A helical surface crowded with acidic and basic side chains poses an awkward chemical problem: its charged groups are well served by water, and a binder must repay the cost of displacing that water. The site studied here, on a bacterial NADPH-dependent FMN reductase-like domain-containing protein, was such a surface, bordered by glycine-containing loops. No binding was measured, and every structure and outcome described is a computed prediction.

Target sequence: MKPNILIITSSDGKNLELANKLNDLSKDFNGEFSVLKLSDYELPLYSTKEEENGTPEAAKALTDKFLSADGFIFLSPEYNGSVTPSFINSIAWVSRSGNEDWRSAFNNKPAAIGTHSGGGGNHVLMAMQSQLSFIGCHIVGRKLLTSYSKELNEDSAKSVLDLVAKLASK

Starting antibody Fv: VH: EVQLQQSGGELAKPGASVKMSCKSSGYTLSKGAMHWAKQAAGAGLEWIGYINAKYDAAAYNAAFKGKATLAADKSSSTAYMAAAALTSEDSAVYYCAREGGRYLLYWGQGTTLTVSS VL: DVLMTQAPLTLPVSLGDQASISCRSSQAGPRGRRRGFLEWYLQKPGQSPALLIYKASNRFSGVPDRFSGSGSGTDFTLKISRVEAEDLGVYYCFQSFGTSYTFGGGTKLEIK

Co-folded model of the target and the binder:
Amino acid sequence: MKPNILIITSSDGKNLELANKLNDLSKDFNGEFSVLKLSDYELPLYSTKEEENGTPEAAKALTDKFLSADGFIFLSPEYNGSVTPSFINSIAWVSRSGNEDWRSAFNNKPAAIGTHSGGGGNHVLMAMQSQLSFIGCHIVGRKLLTSYSKELNEDSAKSVLDLVAKLASK
Amino acid sequence: EVQLQQSGGELAKPGASVKMSCKSSGYTLSKGAMHWAKQAAGAGLEWIGYINAKYDAAAYNAAFKGKATLAADKSSSTAYMAAAALTSEDSAVYYCAREGGRYLLYWGQGTTLTVSS
Amino acid sequence: DVLMTQAPLTLPVSLGDQASISCRSSQAGPRGRRRGFLEWYLQKPGQSPALLIYKASNRFSGVPDRFSGSGSGTDFTLKISRVEAEDLGVYYCFQSFGTSYTFGGGTKLEIK
């Protein structure tokens, strides 16, 4: 059975285009890749006060998608040297909406990280690696850094897609 | 106003499969998850899982993974529960219940499944 | 897996008595990251379950004020200050942790 791999974008612009490009390139590899837009999930800003109202419908749904995934490819633009607010907020809700340990949606799953950045992009990649490895993902070493002046290297993208699919198969 | 109408009772042989339905009226399936619960004769309620039609997302009680499959058809406002490889242990009344404001406010009348020997 | 234990399993009472039903969860949410939500449902004879209490202590609309819920963490209690005939049936606690839900085993309230 092919592993289920989510290509997650935290914005609807160039990083969605990058997500779609990666999905197109993934067709030759042994994985069921799909694009997940965080913008489809209307999440209130996480807080303990908001959690007292119960788990939001969107948070339950997003958590279900993450729990069912065998691997990830996370994409975010660089906002002030970090990820988008929706990226942080989504991780906060998913980690608190599962049925077991707070890391259960992430723990021991392979993940790749990438960005389309208007500038450098290295800071957002470091932020994603820090957060995702902390919560239990095994981060693929090769990062997918793109910008207006640096197009996606398709051979690198294919190598990352293949590796995530192979690691998720275990 | 909001009503859940479940399909009629089922009689099945061991090893067979069944598919029961839960039609929502007065409210669309896109607003909240549909839950399913089992109540065997003389026993309490047992949560099976839910399906959220808006996000096409589902969660299951571990005890029912591989036994039950939940589905939804937004165009007909109908949720379904299928159960496979039936045994006498699957004989029960099955309820659908819909979230309203994050609670199970609307309950169907139940579908009785009898698995003969 | 979260287990919800209700006690007692059967509660015989006289009309007008106070009744108390307990519900205990096997887990309190590890490391403070899980927030469980507890509801109480009543299934009257021959009927489907109906919501009584949400968020452990809030009465749902139309529920008489003789019903009160309390508790947090792993221990929850439903009290009926003056049992009436219409209160008879099986009471279930129901707890959620995010995407996971569990019913208690039920407590049958009956006239002795």

Heavy- and light-chain residues carry the prefixes H: and L: and are numbered sequentially along each chain, while target residues have no prefix. In the starting model, CDR-H2 lay along the helix bearing E57, A61 and D64, both H:E99 and L:Y101 engaged K60, and CDR-L1 reached toward E51, E52 and R96. Each variant was built on the running best and compared with it.

By the model's reckoning, the L:F37→Y/L:G98→E variant was a far weaker binder than the starting design. L:F37 in CDR-L1 had rested against E52 and G54, while L:G98 in CDR-L3 had grazed T55, K60, S97 and G98. The variant could not be placed reliably, so its contacts are unknown. A hydroxyl or carboxylate may have been hard to accommodate in these close quarters, and both swaps were dropped.

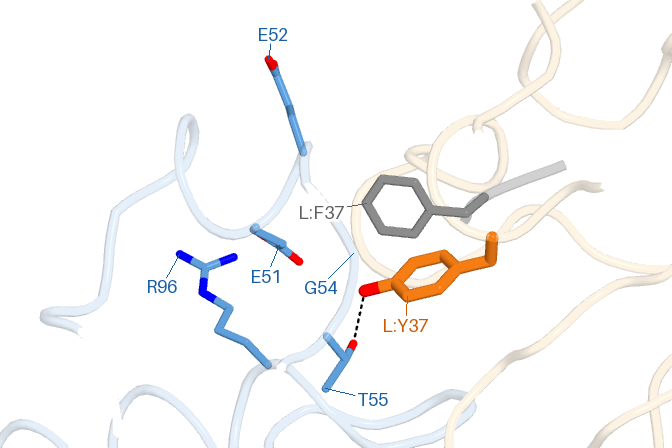
L:F37→Y near E51, E52 and G54, with the old side chain in gray, the new one in orange and target residues in blue. These views use one predicted model apiece and draw its polar contacts as dashes; the discussion ignores those that don't recur across predictions.

Per the model, binding after H:A33→F/L:T99→R moved neither up nor down to any clear degree. In CDR-H1, phenylalanine reached E57, K60 and A61, where alanine had made no lasting contact. In CDR-L3, arginine formed a salt bridge with D64 and met L67, but gave up threonine's packing against K60 and T63 and its backbone hydrogen bond with S97. Gains and losses may have cancelled, and neither swap was kept.

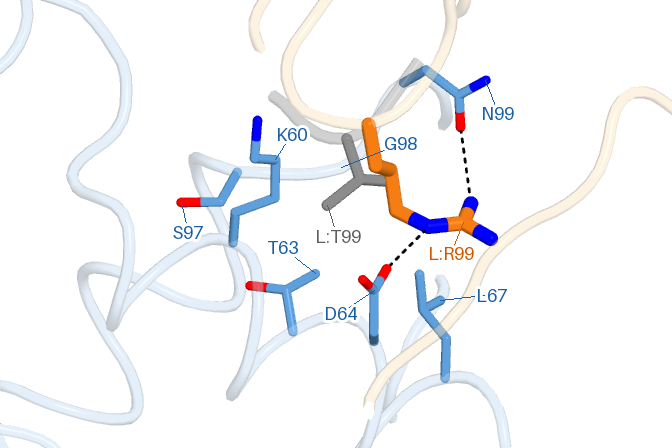
L:T99→R among K60, T63, D64, L67 and S97.

For the H:G32→P/H:A57→R variant, the predicted strength of binding shrank sharply. H:G32 had skimmed E57, and H:A57 in CDR-H2 had sat against A61. No dependable complex emerged. Proline may have distorted CDR-H1, or arginine may have been too large for a space suited to a methyl group; the pair was discarded.

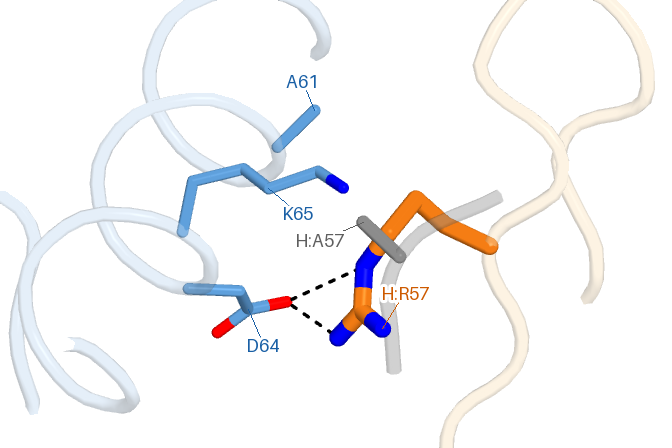
H:A57→R beside A61, D64 and K65.

Carrying H:Y55→L/L:R33→P, the binder formed a modelled interaction much weaker than that of the running best. The CDR-H2 tyrosine had covered Y41, E57, A58 and A61, whereas leucine reached D40 but retained only Y41 and A58. Proline in CDR-L1 lost arginine's contact with R96. Although H:K54 gained a salt bridge with E42, H:N52 lost its hydrogen bond to E57, and H:E99 came close to that like-charged residue. The heavy chain appeared to have shifted unfavorably, and the swaps were rejected.

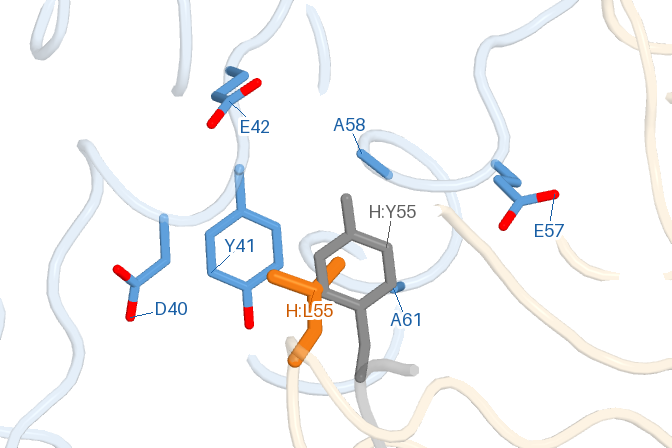
H:Y55→L with D40, Y41, E57, A58 and A61.

For L:R34→K/L:S100→I, the computed verdict on binding was favorable, and this variant became the running best. Neither new side chain held a steady contact, although L:R34 had brushed G98, N99 and E100, and L:S100 had leaned on N99. Instead, L:F97 now lay against N99, and L:T99 hydrogen-bonded to D64. The benefit may have come indirectly, from a resettling of CDR-L3, and could not be assigned to either swap alone.

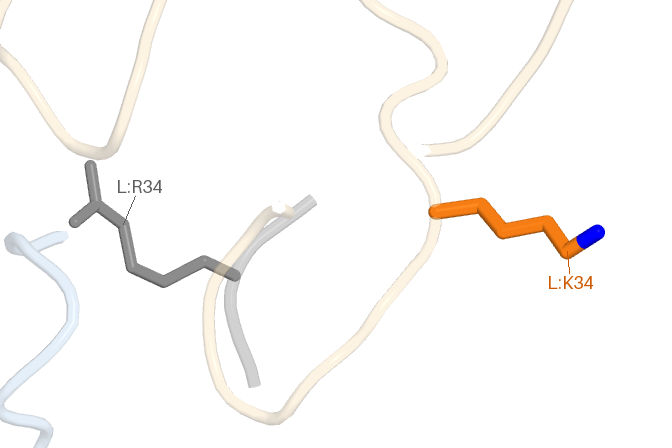
L:R34→K, with the old binder laid onto the new pose and no target residue near enough to be drawn.

In silico, L:R31→G/L:Y101→F lowered affinity for the target and was not retained. The CDR-L1 arginine had lain against R96 and W102, despite sharing the charge of R96, and glycine lost both contacts. Phenylalanine in CDR-L3 still touched K60 but lacked the hydroxyl that had hydrogen-bonded to it. L:F97 also left N99. Either the lost packing or the lost polar partner for lysine could account for the decline.

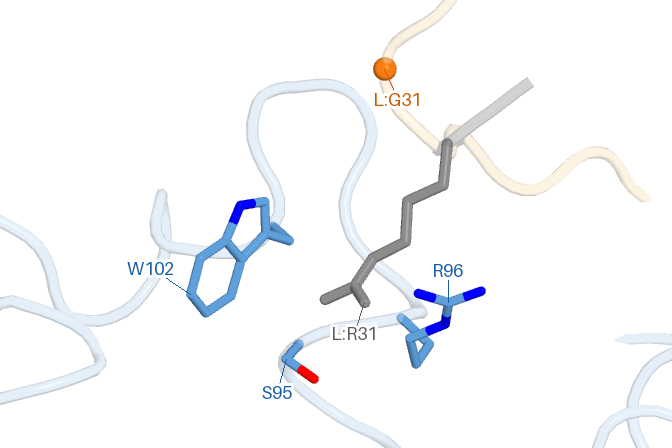
L:R31→G near S95, R96 and W102.

By the model's reckoning, the L:R33→N/L:F97→Y variant was about as good a binder as the running best, which stayed in place. Asparagine replaced a salt bridge to E51 with a hydrogen bond, and tyrosine met N99 more lightly than phenylalanine had. The result suggested that this ion pair was dispensable, as those open to water often are.

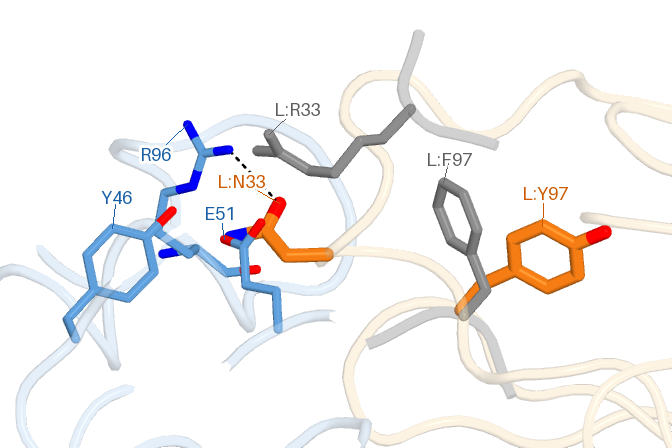
L:R33→N/L:F97→Y with Y46, E51 and R96, the old binder laid onto the new pose.

Per the model, binding after H:Y50→D/H:A59→K moved steeply downward, and these CDR-H2 swaps were abandoned. H:Y50 had both lain against D64 and hydrogen-bonded to it, with H:A59 at the fringe of the same residue. The variant had no trustworthy pose. Exchanging a hydrogen-bond donor for a carboxylate beside D64 plausibly introduced repulsion, which the added lysine did not offset.

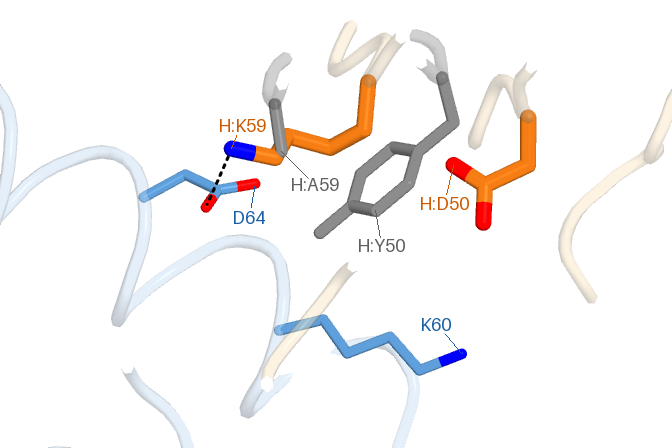
H:Y50→D/H:A59→K beside K60 and D64.

For the L:Q27→K/L:F37→R variant, the predicted strength of binding shrank, leaving the running best unchanged. L:Q27 and its replacement both stayed clear of the target. Arginine touched G54 as phenylalanine had, but found no salt bridge among the nearby glutamates. The contacts did not explain the loss, though a flat ring may suit exposed glycine backbone better than a flexible, charged chain.

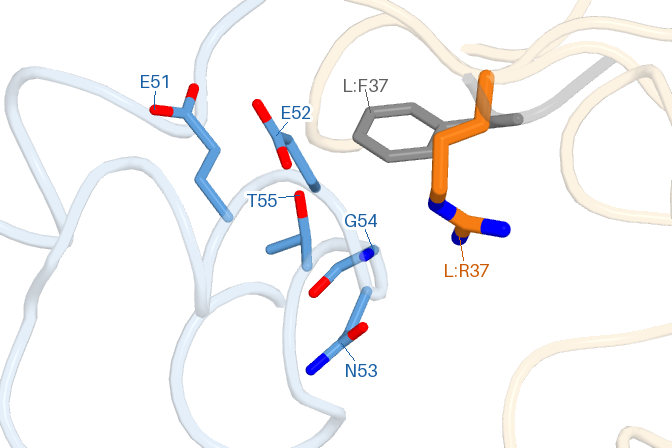
L:F37→R beside E51, E52, N53, G54 and T55.

Carrying H:L105→D/L:T99→R, the binder formed a weaker modelled interaction than the running best, and neither swap went forward. H:L105 in CDR-H3 was out of contact, as was the aspartate. Arginine again paired with D64 and spread across T63, L67, S97 and G98, but threonine's contact with K60 disappeared, as did those of L:R31 with W102 and L:F97 with N99. Once more the salt bridge brought no net gain, although the aspartate might also have unsettled its own loop.

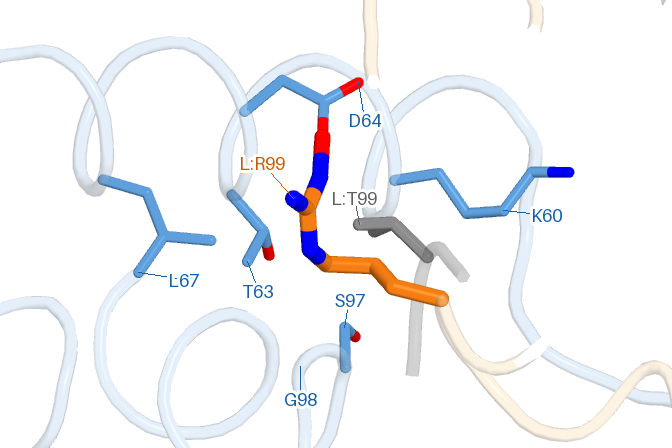
L:T99→R with T63, D64, L67, S97 and G98.

The computed verdict on H:R102→H/L:P30→F was favorable, and both swaps entered the running best. In CDR-H3, arginine had hydrogen-bonded to the backbone of N53 and G54, whereas histidine only grazed N53 and T55. Neither L:P30 nor its replacement held on to the target. The contacts offered no explanation; a lower cost of immobilizing the side chain, or a change in the shape of CDR-L1, was conceivable.

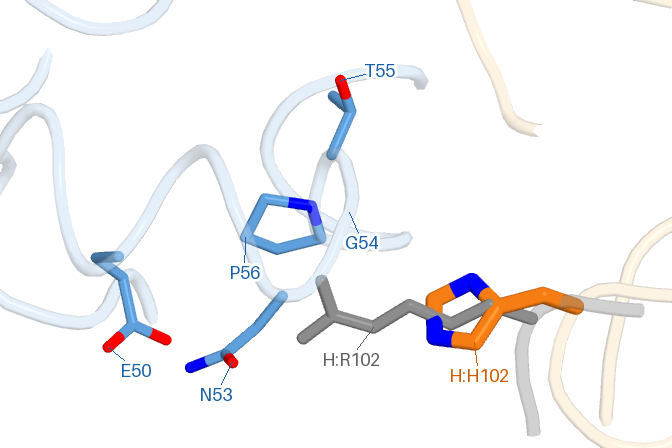
H:R102→H beside N53, G54, T55 and P56.

In silico, H:A33→F/L:R33→Q raised affinity, giving a new running best. Where alanine had scarcely reached E57, the ring lay across E57, K60 and A61, presumably exploiting the methyl group of A61 and the aliphatic stems of its charged neighbors. H:Y50 now met K60, and H:H102 settled against G54 and hydrogen-bonded to the T55 backbone, while a few contacts, including that of L:T99 with K60, lapsed. Neither L:R33 nor its replacement engaged the target steadily. The ring was thus the likelier contributor, though it was never tested alone and had brought no net gain alongside L:T99→R.

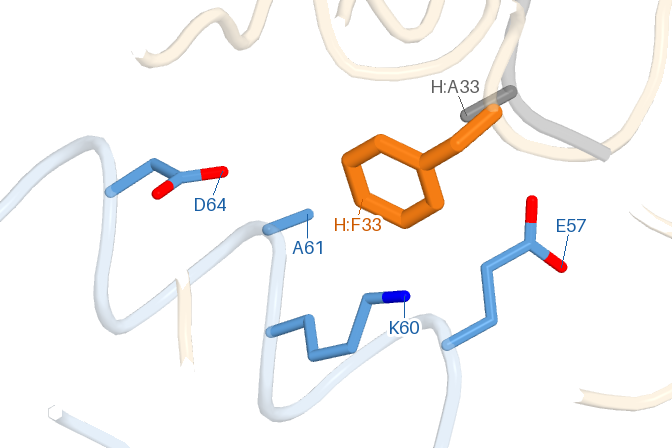
H:A33→F with E57, K60, A61 and D64.

By the model's reckoning, the H:Y55→W/L:R31→Y variant was a weaker binder than the running best, and it was set aside. Tryptophan preserved the contacts of H:Y55 and added a hydrogen bond to the D40 backbone. The new light-chain tyrosine lost arginine's slight hold on R96 and W102. These changes did not clearly explain the decline, which might have reflected a poorer fit of the larger ring or the loss of L:R31.

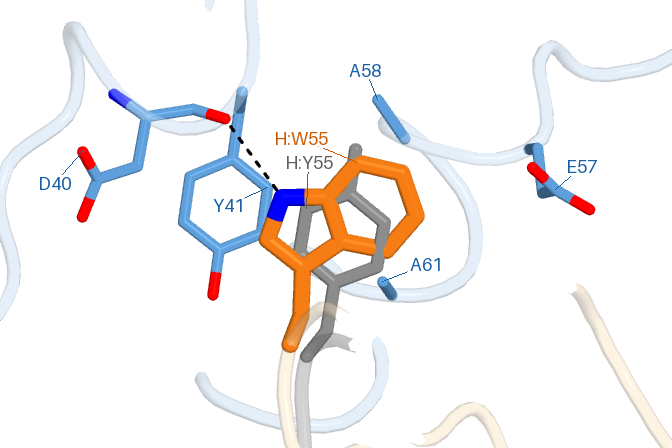
H:Y55→W with D40, Y41, E57, A58 and A61.

Per the model, binding after H:Y50→F/L:F37→L moved far downward, so the running best stood. Lacking the hydroxyl, the heavy-chain ring lost its hydrogen bond to D64 and its packing against K60 and D64. Leucine likewise failed to reach E52 and G54. H:A57 and H:A58 made new contact with D64, but the backbone hydrogen bonds from L:F97 and L:I100 to N99 broke. Two chemically modest swaps had apparently loosened both chains' hold on the site.

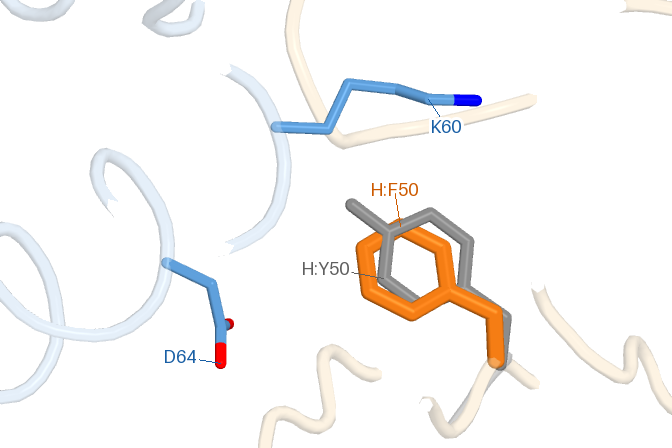
H:Y50→F beside K60 and D64.

For the H:K31→R/L:R31→S variant, the predicted strength of binding shrank, and the swaps were not adopted. In CDR-H1, arginine skimmed E57 just as lysine had. Serine lost the light contact with R96 and W102, and the backbone bonds to N99 again disappeared, although L:T99 gained a hydrogen bond to D64. Every variant replacing L:R31 had fared worse, hinting that this arginine helped position the light chain.

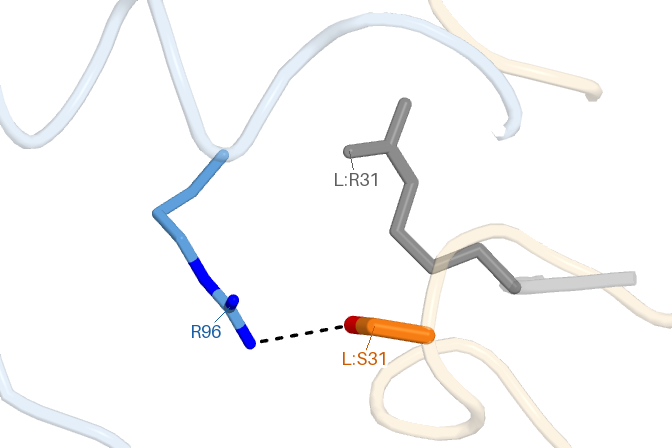
L:R31→S near R96, with the old binder laid onto the new pose.

The best design overall combined H:A33→F/H:R102→H with L:P30→F/L:R33→Q/L:R34→K/L:S100→I. It was predicted to bind far better than the starting design, through a confidently modelled interface.

Final antibody Fv: VH: EVQLQQSGGELAKPGASVKMSCKSSGYTLSKGFMHWAKQAAGAGLEWIGYINAKYDAAAYNAAFKGKATLAADKSSSTAYMAAAALTSEDSAVYYCAREGGHYLLYWGQGTTLTVSS VL: DVLMTQAPLTLPVSLGDQASISCRSSQAGFRGQKRGFLEWYLQKPGQSPALLIYKASNRFSGVPDRFSGSGSGTDFTLKISRVEAEDLGVYYCFQSFGTIYTFGGGTKLEIK

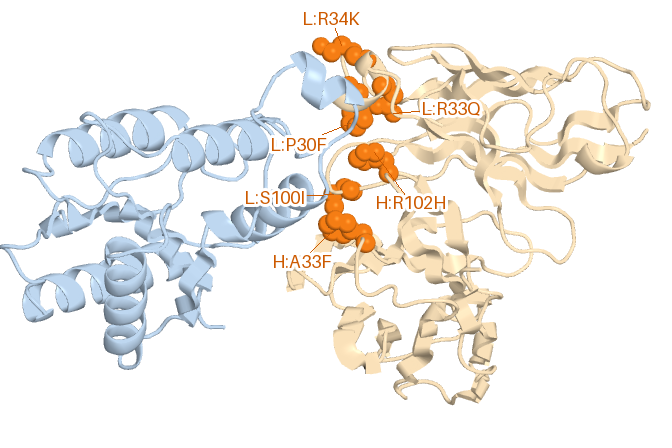
The whole final complex, with the target in pale blue, the binder in pale orange and side chains that differ from the start as orange spheres.

Taken together, the predictions favored aromatic rings laid along the target helix, supported by well-placed polar groups. H:F33 and H:Y55 covered the surface around E57 and A61, H:Y50 supplied a hydroxyl to D64, and H:N52 hydrogen-bonded to E57. K60 was met by the carboxylate of H:E99 and the hydroxyl of L:Y101. At the margins, the preferred arrangement placed L:F37 and H:H102 against G54, held the CDR-L3 backbone against N99 and retained L:R31, whereas L:R33 could give way to a neutral amide.

The predictions argued against an acid facing D64, removal of the hydroxyls of H:Y50 or L:Y101, replacement of L:F37 or H:Y55, and crowding at the small residues H:G32, H:A57 and L:G98. Because swaps were always made in pairs, each preference remains an inference. Even so, added salt bridges never coincided with better predicted binding, and close packing with neutral hydrogen bonds appeared the more promising approach to this charged site.